# Fitting a minibinder to a DUF2231 domain-containing protein

How can a binder cover a greasy surface while accommodating the charges scattered around it? This site on a DUF2231 domain-containing protein from Micrococcales poses that problem, with helices that expose leucines, valines and a tryptophan alongside acidic residues and arginines.

Target sequence: MASMTTSHSVPAPLRATRALEQEASLDVGVDALQPVADAIAASPFAPWLRGERMGHAVHPVMTDLPIGFFVSSTALDLLGGKATRTGADRLLGLGLLSTIPTVVTGLADWATASRETKRVGVVHALANEVAATAYGISWVARRSGRRGLGVALSLVGGAALGVGGYLGGAPGPRAQARPEPGRG

Starting binder, 71 residues in two helices: DKKIFKKLLEIRAELLEEWAELAVELYELKNKDDDDDDDDEEEKEKIKKKIVKVVKQLFEVRIEMAKVLLD

Backbone model:
Amino acid sequence: MASMTTSHSVPAPLRATRALEQEASLDVGVDALQPVADAIAASPFAPWLRGERMGHAVHPVMTDLPIGFFVSSTALDLLGGKATRTGADRLLGLGLLSTIPTVVTGLADWATASRETKRVGVVHALANEVAATAYGISWVARRSGRRGLGVALSLVGGAALGVGGYLGGAPGPRAQARPEPGRG
Amino acid sequence: DKKIFKKLLEIRAELLEEWAELAVELYELKNKDDDDDDDDEEEKEKIKKKIVKVVKQLFEVRIEMAKVLLD
């Protein structure tokens, strides 16, 4: 990836990412997150949260936990019937709990990103929080006798997880790390 | 325990609204046209501290919601 390509030759997910990078209205969201990210980055644990001590980024690995727990909870609840409700509830609870280290590690990485990358990260974070909210409300709906609404909300949650995962994973390994002229 | 979880969702919504109001307030202070005094910088810092506090409360609510489901 040595050259800038025209927008029409770029795959759709990468074009969406580049559009978000240029959307200045997302700066309200950047400002909403920056104080939290700054507080985390000032912590003595920040190098650990970024994976510097392990030689690998921690946040991408952490994102698998909420995704796995939420999806498994939904699958179990939809396919397993009443006997599996306790298991589905516990998986959802683990999903919610696991979002905390995922968000904290994500903000630690995000704190030092370029403004353009921060804008994409806001949408990624929003999509993931929409997912967690949808799964939580879905649970309430299903346990309140409104199973149809619950199923619909779980589908919304899954779609939001897809959007969040897509934006967080970047379409290519170096999509946000274009070759720079020289090294500083 | 649906009742407790629904109450936690309501508390979460209130905290999210507070967070959004603080974010808009901070944005407006950072983009003020006149650069009038030191009170703006002190006010920005107060807002940033409130944002951190609200997010800590959101984490606490998330933990309590998880406890309901794990119980």

All structures and changes in binding were computed, not measured. Each variant was built on the running best and compared with it.

## Lys2 to Val and Leu69 to Ala

Binder Lys2 lay against target Trp139, Arg143 and Ser144, hydrogen-bonding to the Arg143 backbone, while Leu69 touched target Leu92, Gly93 and Trp139. Substituting Val and Ala was predicted to help binding, and this variant became the running best.

Val2 kept only target Arg143, and Ala69 only Trp139. Removing a positive charge near Arg143 may have eased repulsion, but neither substitution was tested alone.

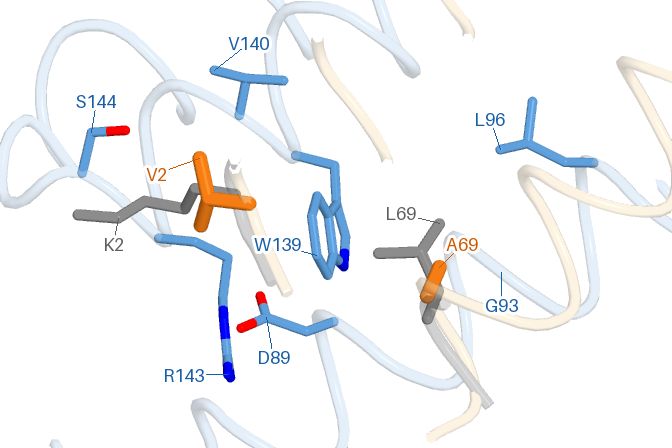
Lys2 to Val and Leu69 to Ala, with old side chains gray, new ones orange, and target residues including Trp139 and Arg143 blue. Each close-up shows one of several predicted models, with close polar atoms joined by dashes; the text counts only contacts that most of the models share.

## Ala23 to Tyr and Leu70 to Met

Binder Ala23 touched target Ala32, and Leu70 rested on target Arg90, Gly93 and Leu94. The predicted effect of Tyr and Met was neither stronger nor weaker binding.

Tyr23 added target Val28 and Asp31, but binder Tyr27 lost target Asp27 and Val28. Met70 exchanged target Leu94 for Leu97. Gains and losses plausibly cancelled.

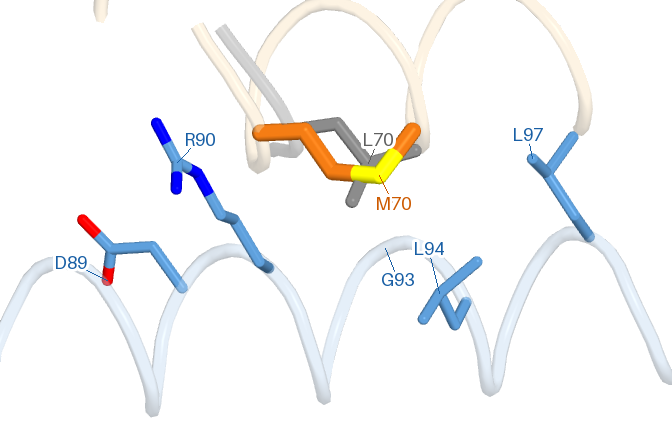
Leu70 to Met beside target Arg90, Leu94 and Leu97.

## Tyr27 to His and Asp71 to Asn

Binder Tyr27 lay against target Asp27, Val28 and Asp31, while the terminal Asp71 grazed target Arg90. With His and Asn, predicted affinity improved, and both were carried forward into the running best.

His27 hydrogen-bonded to target Asp31, and the Asn71 backbone to target Arg90. Either new bond could have contributed.

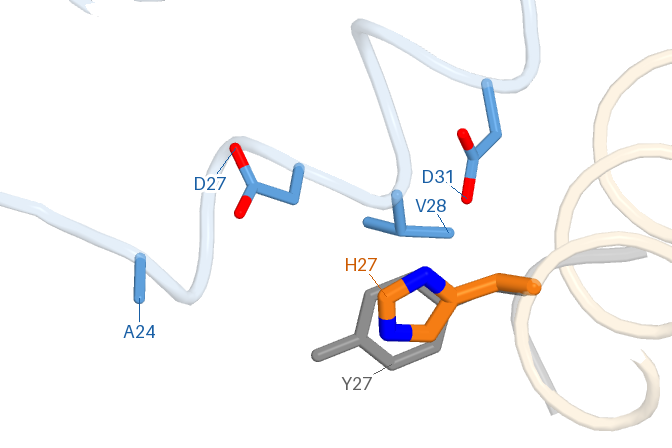
Tyr27 to His beside target Asp27, Val28 and Asp31.

## Leu9 to Gln and Ile51 to Val

Binder Leu9 skimmed target Gly136, Ile137 and Val140, and Ile51 sat on target Pro35. With Gln and Val, the complex was expected to be far less stable.

The binder shifted, leaving Gln9 without a lasting contact and Val51 on target Leu79. Added polarity beside a nonpolar patch, or a shorter side chain at Pro35, may have unseated it.

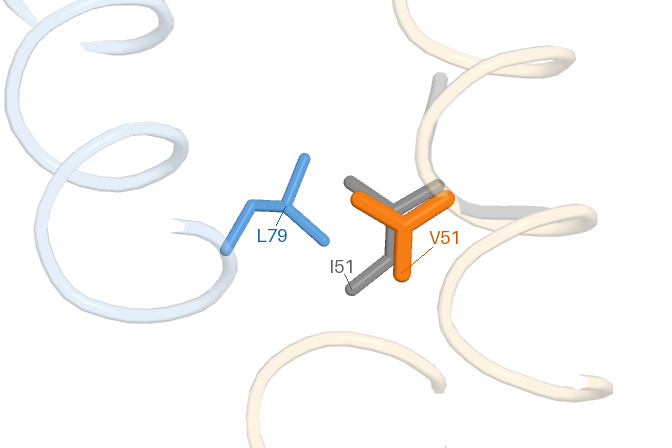
Ile51 to Val near target Leu79, with the old binder laid onto the new pose.

## Lys3 to Glu and Leu70 to Ile

Binder Lys3 had no lasting target contact, whereas Leu70 touched target Arg90, Gly93 and Leu94 and bonded to Arg90 through its backbone. With Glu and Ile applied, modelled binding was maintained.

Glu3 stayed free, and Ile70 lost only the packing against Arg90, suggesting that another nonpolar side chain could serve.

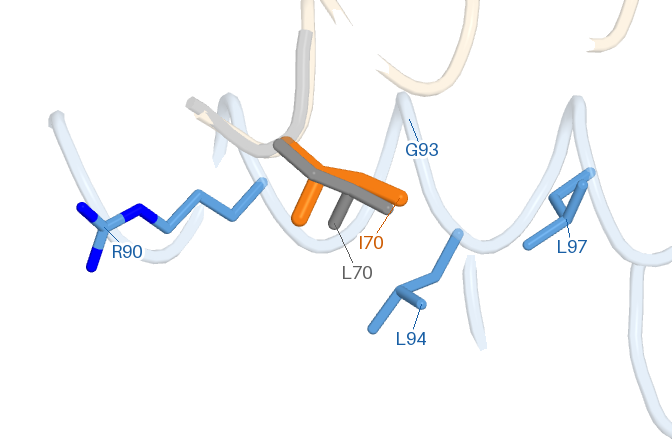
Leu70 to Ile beside target Arg90, Gly93 and Leu94.

## Val2 to Met and Phe5 to His

Binder Val2 touched target Arg143, and Phe5 covered target Gly136, Trp139 and Val140. Substituting Met and His was predicted to hinder binding.

Met2 added target Trp139, but His5 lost Gly136. A smaller, more polar ring probably suited this greasy patch less, although Met2 may have shared responsibility.

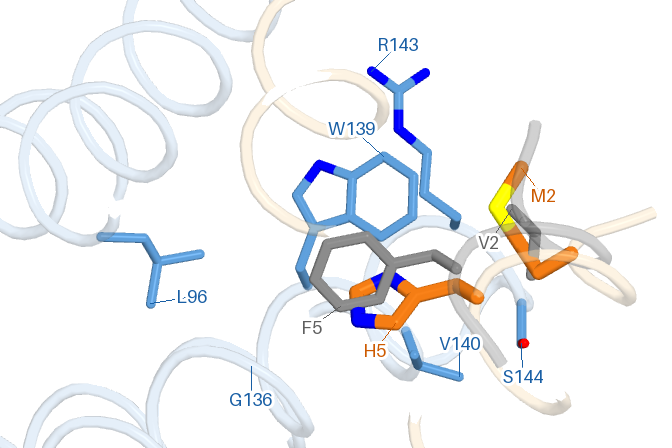
Val2 to Met and Phe5 to His beside target Gly136, Trp139 and Arg143.

## Phe5 to Met and Leu70 to Ile

Met replaced the binder's ring over target Gly136, Trp139 and Val140, and Ile replaced the leucine against target Arg90. The computed effect was little change in binding.

Ile70 behaved as before. Met5 lost target Gly136, but binder Leu9 picked it up, perhaps preserving the patch's nonpolar cover.

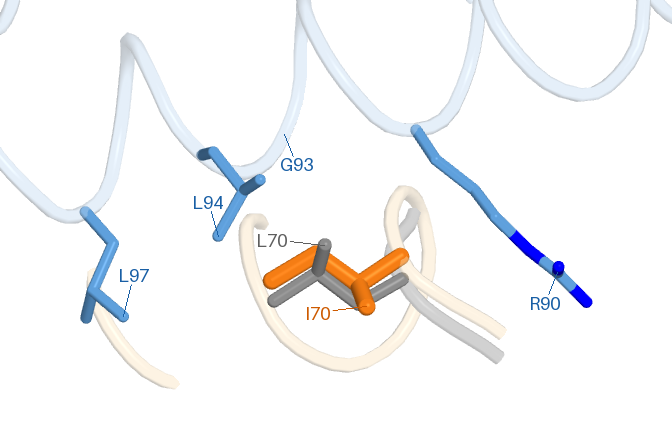
Leu70 to Ile with target Arg90, Leu94 and Leu97.

## Lys7 to Arg and Leu70 to Ile

Binder Lys7 had no regular target partner, while Leu70 met target Arg90, Gly93 and Leu94. With Arg and Ile, predicted affinity was retained.

Arg7 also found no partner, and Ile70 again kept most of leucine's contacts, which likely explained the tie.

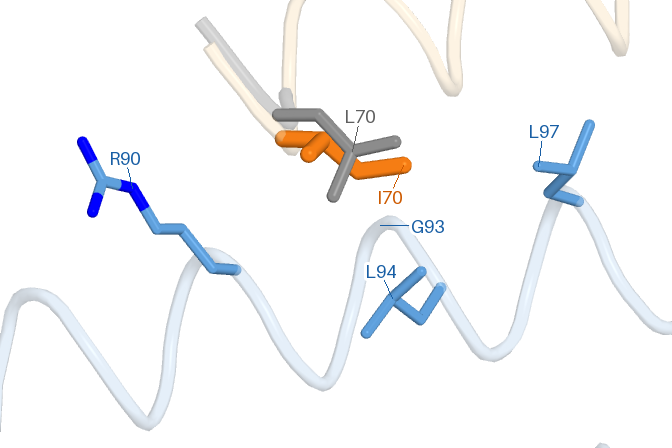
Leu70 to Ile with target Gly93 and Leu94.

## His27 to Thr and Ala66 to Trp

Binder His27 touched target Asp27 and Val28 and bonded to Asp31, while Ala66 faced target Leu97. With Thr and Trp, the modelled complex was far less stable.

Thr27 kept the bond but lost Asp27, and Trp66 gained no partner. Binder Arg12, Arg62 and Leu70 each lost some packing, so the bulky indole may have wedged the surfaces apart.

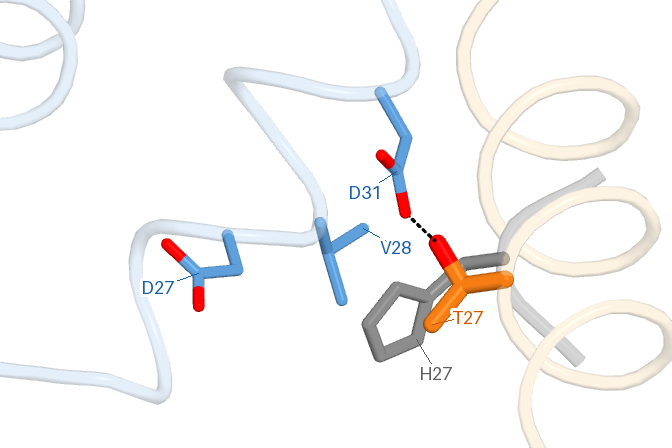
His27 to Thr beside target Asp27, Val28 and Asp31.

## Ala66 to Leu and Ala69 to Gly

In the binder's second helix, Ala66 touched target Leu97 and Ala69 target Trp139. With Leu and Gly applied, predicted binding was reduced.

Leu66 added target Leu96 and Trp139, and the Gly69 backbone bonded to target Arg143, but binder Phe5 and Lys6 lost contacts. Leucine may have crowded out the first helix, or glycine loosened the second.

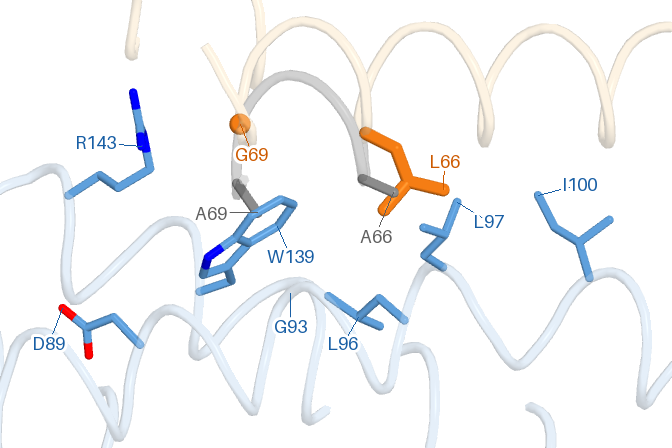
Ala66 to Leu and Ala69 to Gly beside target Leu96, Leu97, Trp139 and Arg143.

## Phe5 to Ile and Leu26 to Lys

Binder Phe5 spanned target Gly136, Trp139 and Val140, and Leu26 touched target Asp31. Substituting Ile and Lys was predicted to hinder binding.

Lys26 gained target Pro35 and a salt bridge to Asp31, while Ile5 lost Gly136. The bridge possibly could not offset the poorer nonpolar cover.

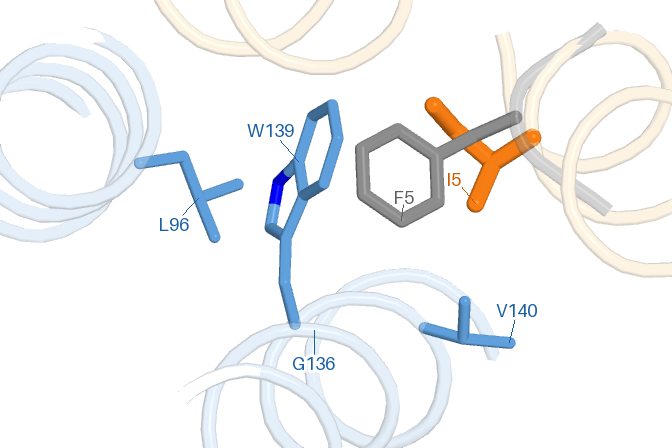
Phe5 to Ile beside target Gly136, Trp139 and Val140.

## Arg62 to Gln and Ala69 to Asp

Binder Arg62 touched target Leu96 and Ile100, hydrogen-bonded to Thr99 and formed a salt bridge with Glu129. Ala69 met target Trp139. The predicted effect of Gln and Asp was neither stronger nor weaker binding.

However, the binder docked differently, with Gln62 bonding to target Asp64 and Asp69 touching target Val61. The tie therefore said little about the original site.

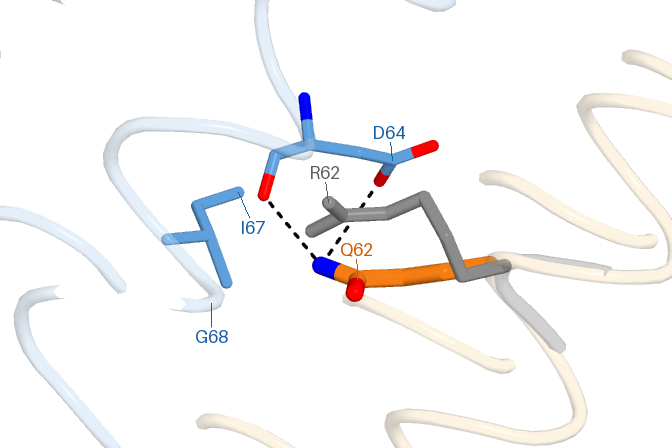
Arg62 to Gln near target Asp64, with the old binder laid onto the new pose.

## Ala69 to Asp and Leu70 to Gln

Binder Ala69 and Leu70 lay against target Trp139, Arg90, Gly93 and Leu94. With Asp and Gln, predicted affinity diminished.

Asp69 hydrogen-bonded to target Trp139 and the Gly93 backbone. Gln70 bonded to the target Arg90 backbone but lost leucine's packing. Polar groups must shed water to bind, and these bonds may not have repaid that cost.

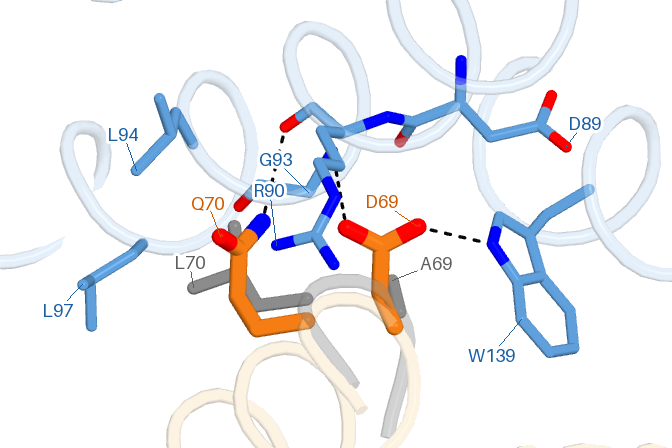
Ala69 to Asp and Leu70 to Gln beside target Arg90, Gly93 and Trp139.

## Arg12 to Thr and Arg62 to Glu

Both binder arginines paired with target Glu129, and Arg12 also bonded to target Thr133. With Thr and Glu, the complex was expected to be less stable.

Thr12 had no lasting contact, while Glu62 kept target Leu96 and Thr99. Losing both salt bridges and placing an acid near Glu129 was the likely cause.

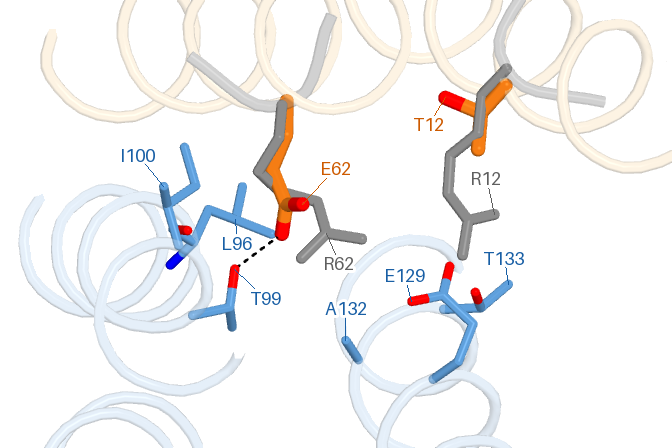
Arg12 to Thr and Arg62 to Glu beside target Thr99, Glu129 and Thr133.

## Arg12 to Glu and Val68 to Ile

Binder Arg12 engaged target Glu129 and Thr133, and Val68 touched target Trp139. With Glu and Ile applied, computed binding was maintained.

Glu12 only brushed Thr133, and Ile68 kept Trp139. Binder Arg62 may have sufficed to pair with Glu129, or new packing by binder Val2 and Ala66 compensated.

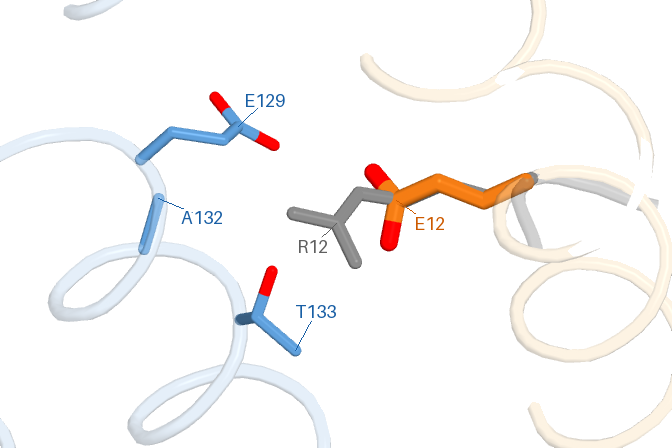
Arg12 to Glu beside target Glu129 and Thr133.

## Lys6 to Arg and Ile51 to Leu

Binder Lys6 leaned on target Val140, and Ile51 on target Pro35. Substituting Arg and Leu was predicted to hinder binding.

Arg6 traded Val140 for a hydrogen bond to target Ser144, and Leu51 merely grazed Pro35 and its neighbours. Shape apparently mattered even with the chemistry conserved.

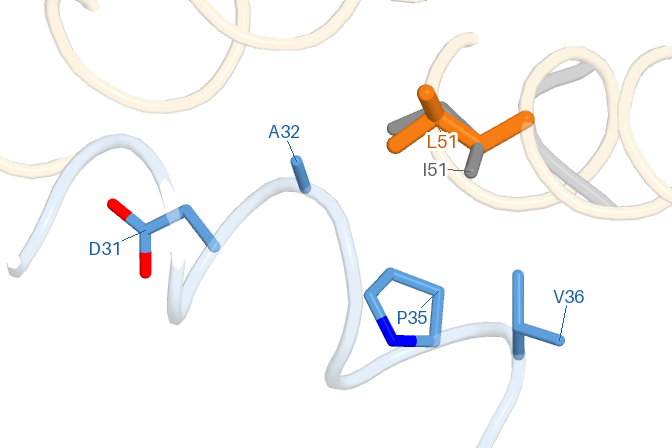
Ile51 to Leu beside target Pro35 and Val36.

## Asp1 to Phe and Ala23 to Lys

Binder Asp1 scarcely reached target Trp139, and Ala23 sat on target Ala32. The predicted effect of Phe and Lys was much weaker binding.

Phe1 remained marginal. Lys23 added target Val28, but binder His27 lost target Asp27 and its Asp31 bond, and Ile51 lost target Pro35. Lysine may have disturbed its neighbours.

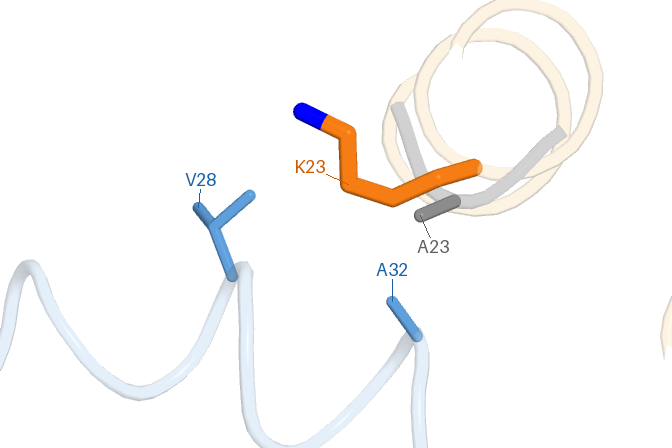
Ala23 to Lys beside target Val28 and Ala32.

## Ala23 to Leu and Lys48 to Leu

Binder Ala23 touched target Ala32, and Lys48 target Pro35. With leucine at both positions, predicted affinity diminished.

Both contacts survived, but binder Arg12 lost packing against target Thr133, and His27 against target Asp27. These small changes did not clearly explain the decline.

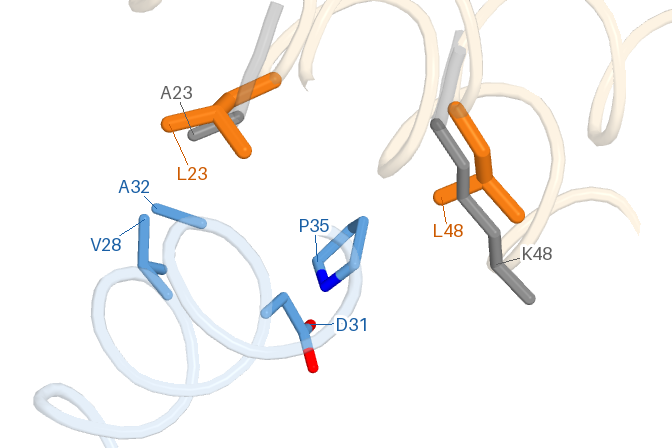
Ala23 to Leu and Lys48 to Leu beside target Ala32 and Pro35.

## The final design and what the target wants

The overall best combined Lys2 to Val, Tyr27 to His, Leu69 to Ala and Asp71 to Asn. It was predicted to bind far better than the start, with a confidently modelled interface.

Final sequence: DVKIFKKLLEIRAELLEEWAELAVELHELKNKDDDDDDDDEEEKEKIKKKIVKVVKQLFEVRIEMAKVALN

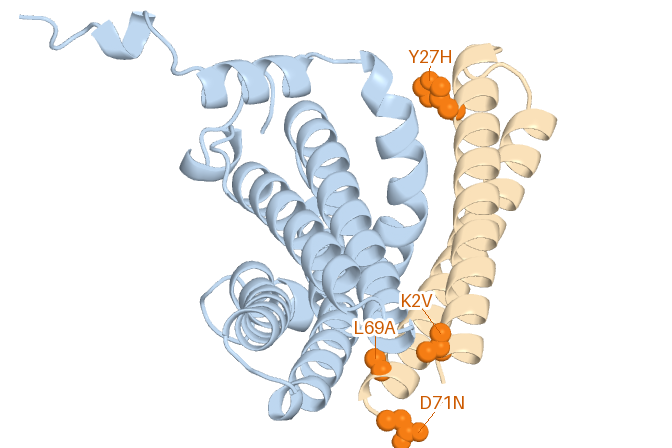
The final complex, with the target pale blue, the binder pale orange and the substituted side chains as orange spheres.

The predictions favored well-fitted nonpolar cover: Phe or Met at binder position 5 over target Trp139 and Val140, Ile51 on target Pro35, and Leu, Ile or Met at binder position 70 beside target Gly93. Binder Trp19, Val52, Val55, Phe59 and Ile63 supplied further packing but were never varied.

They also favored partners for the target's acids, with binder His27 and the untested Lys30 at Asp31, and binder Arg62 at Glu129. Binder Arg12 appeared replaceable while Arg62 remained.

Alanine was favored at binder positions 23, 66 and 69, although Tyr23 was tolerated. Because substitutions came in pairs, the warnings are inferences: the predictions disfavored bulk at 66, Lys or Leu at 23, polar side chains at 5, 9 or 70, and leaving target Glu129 without a positive partner.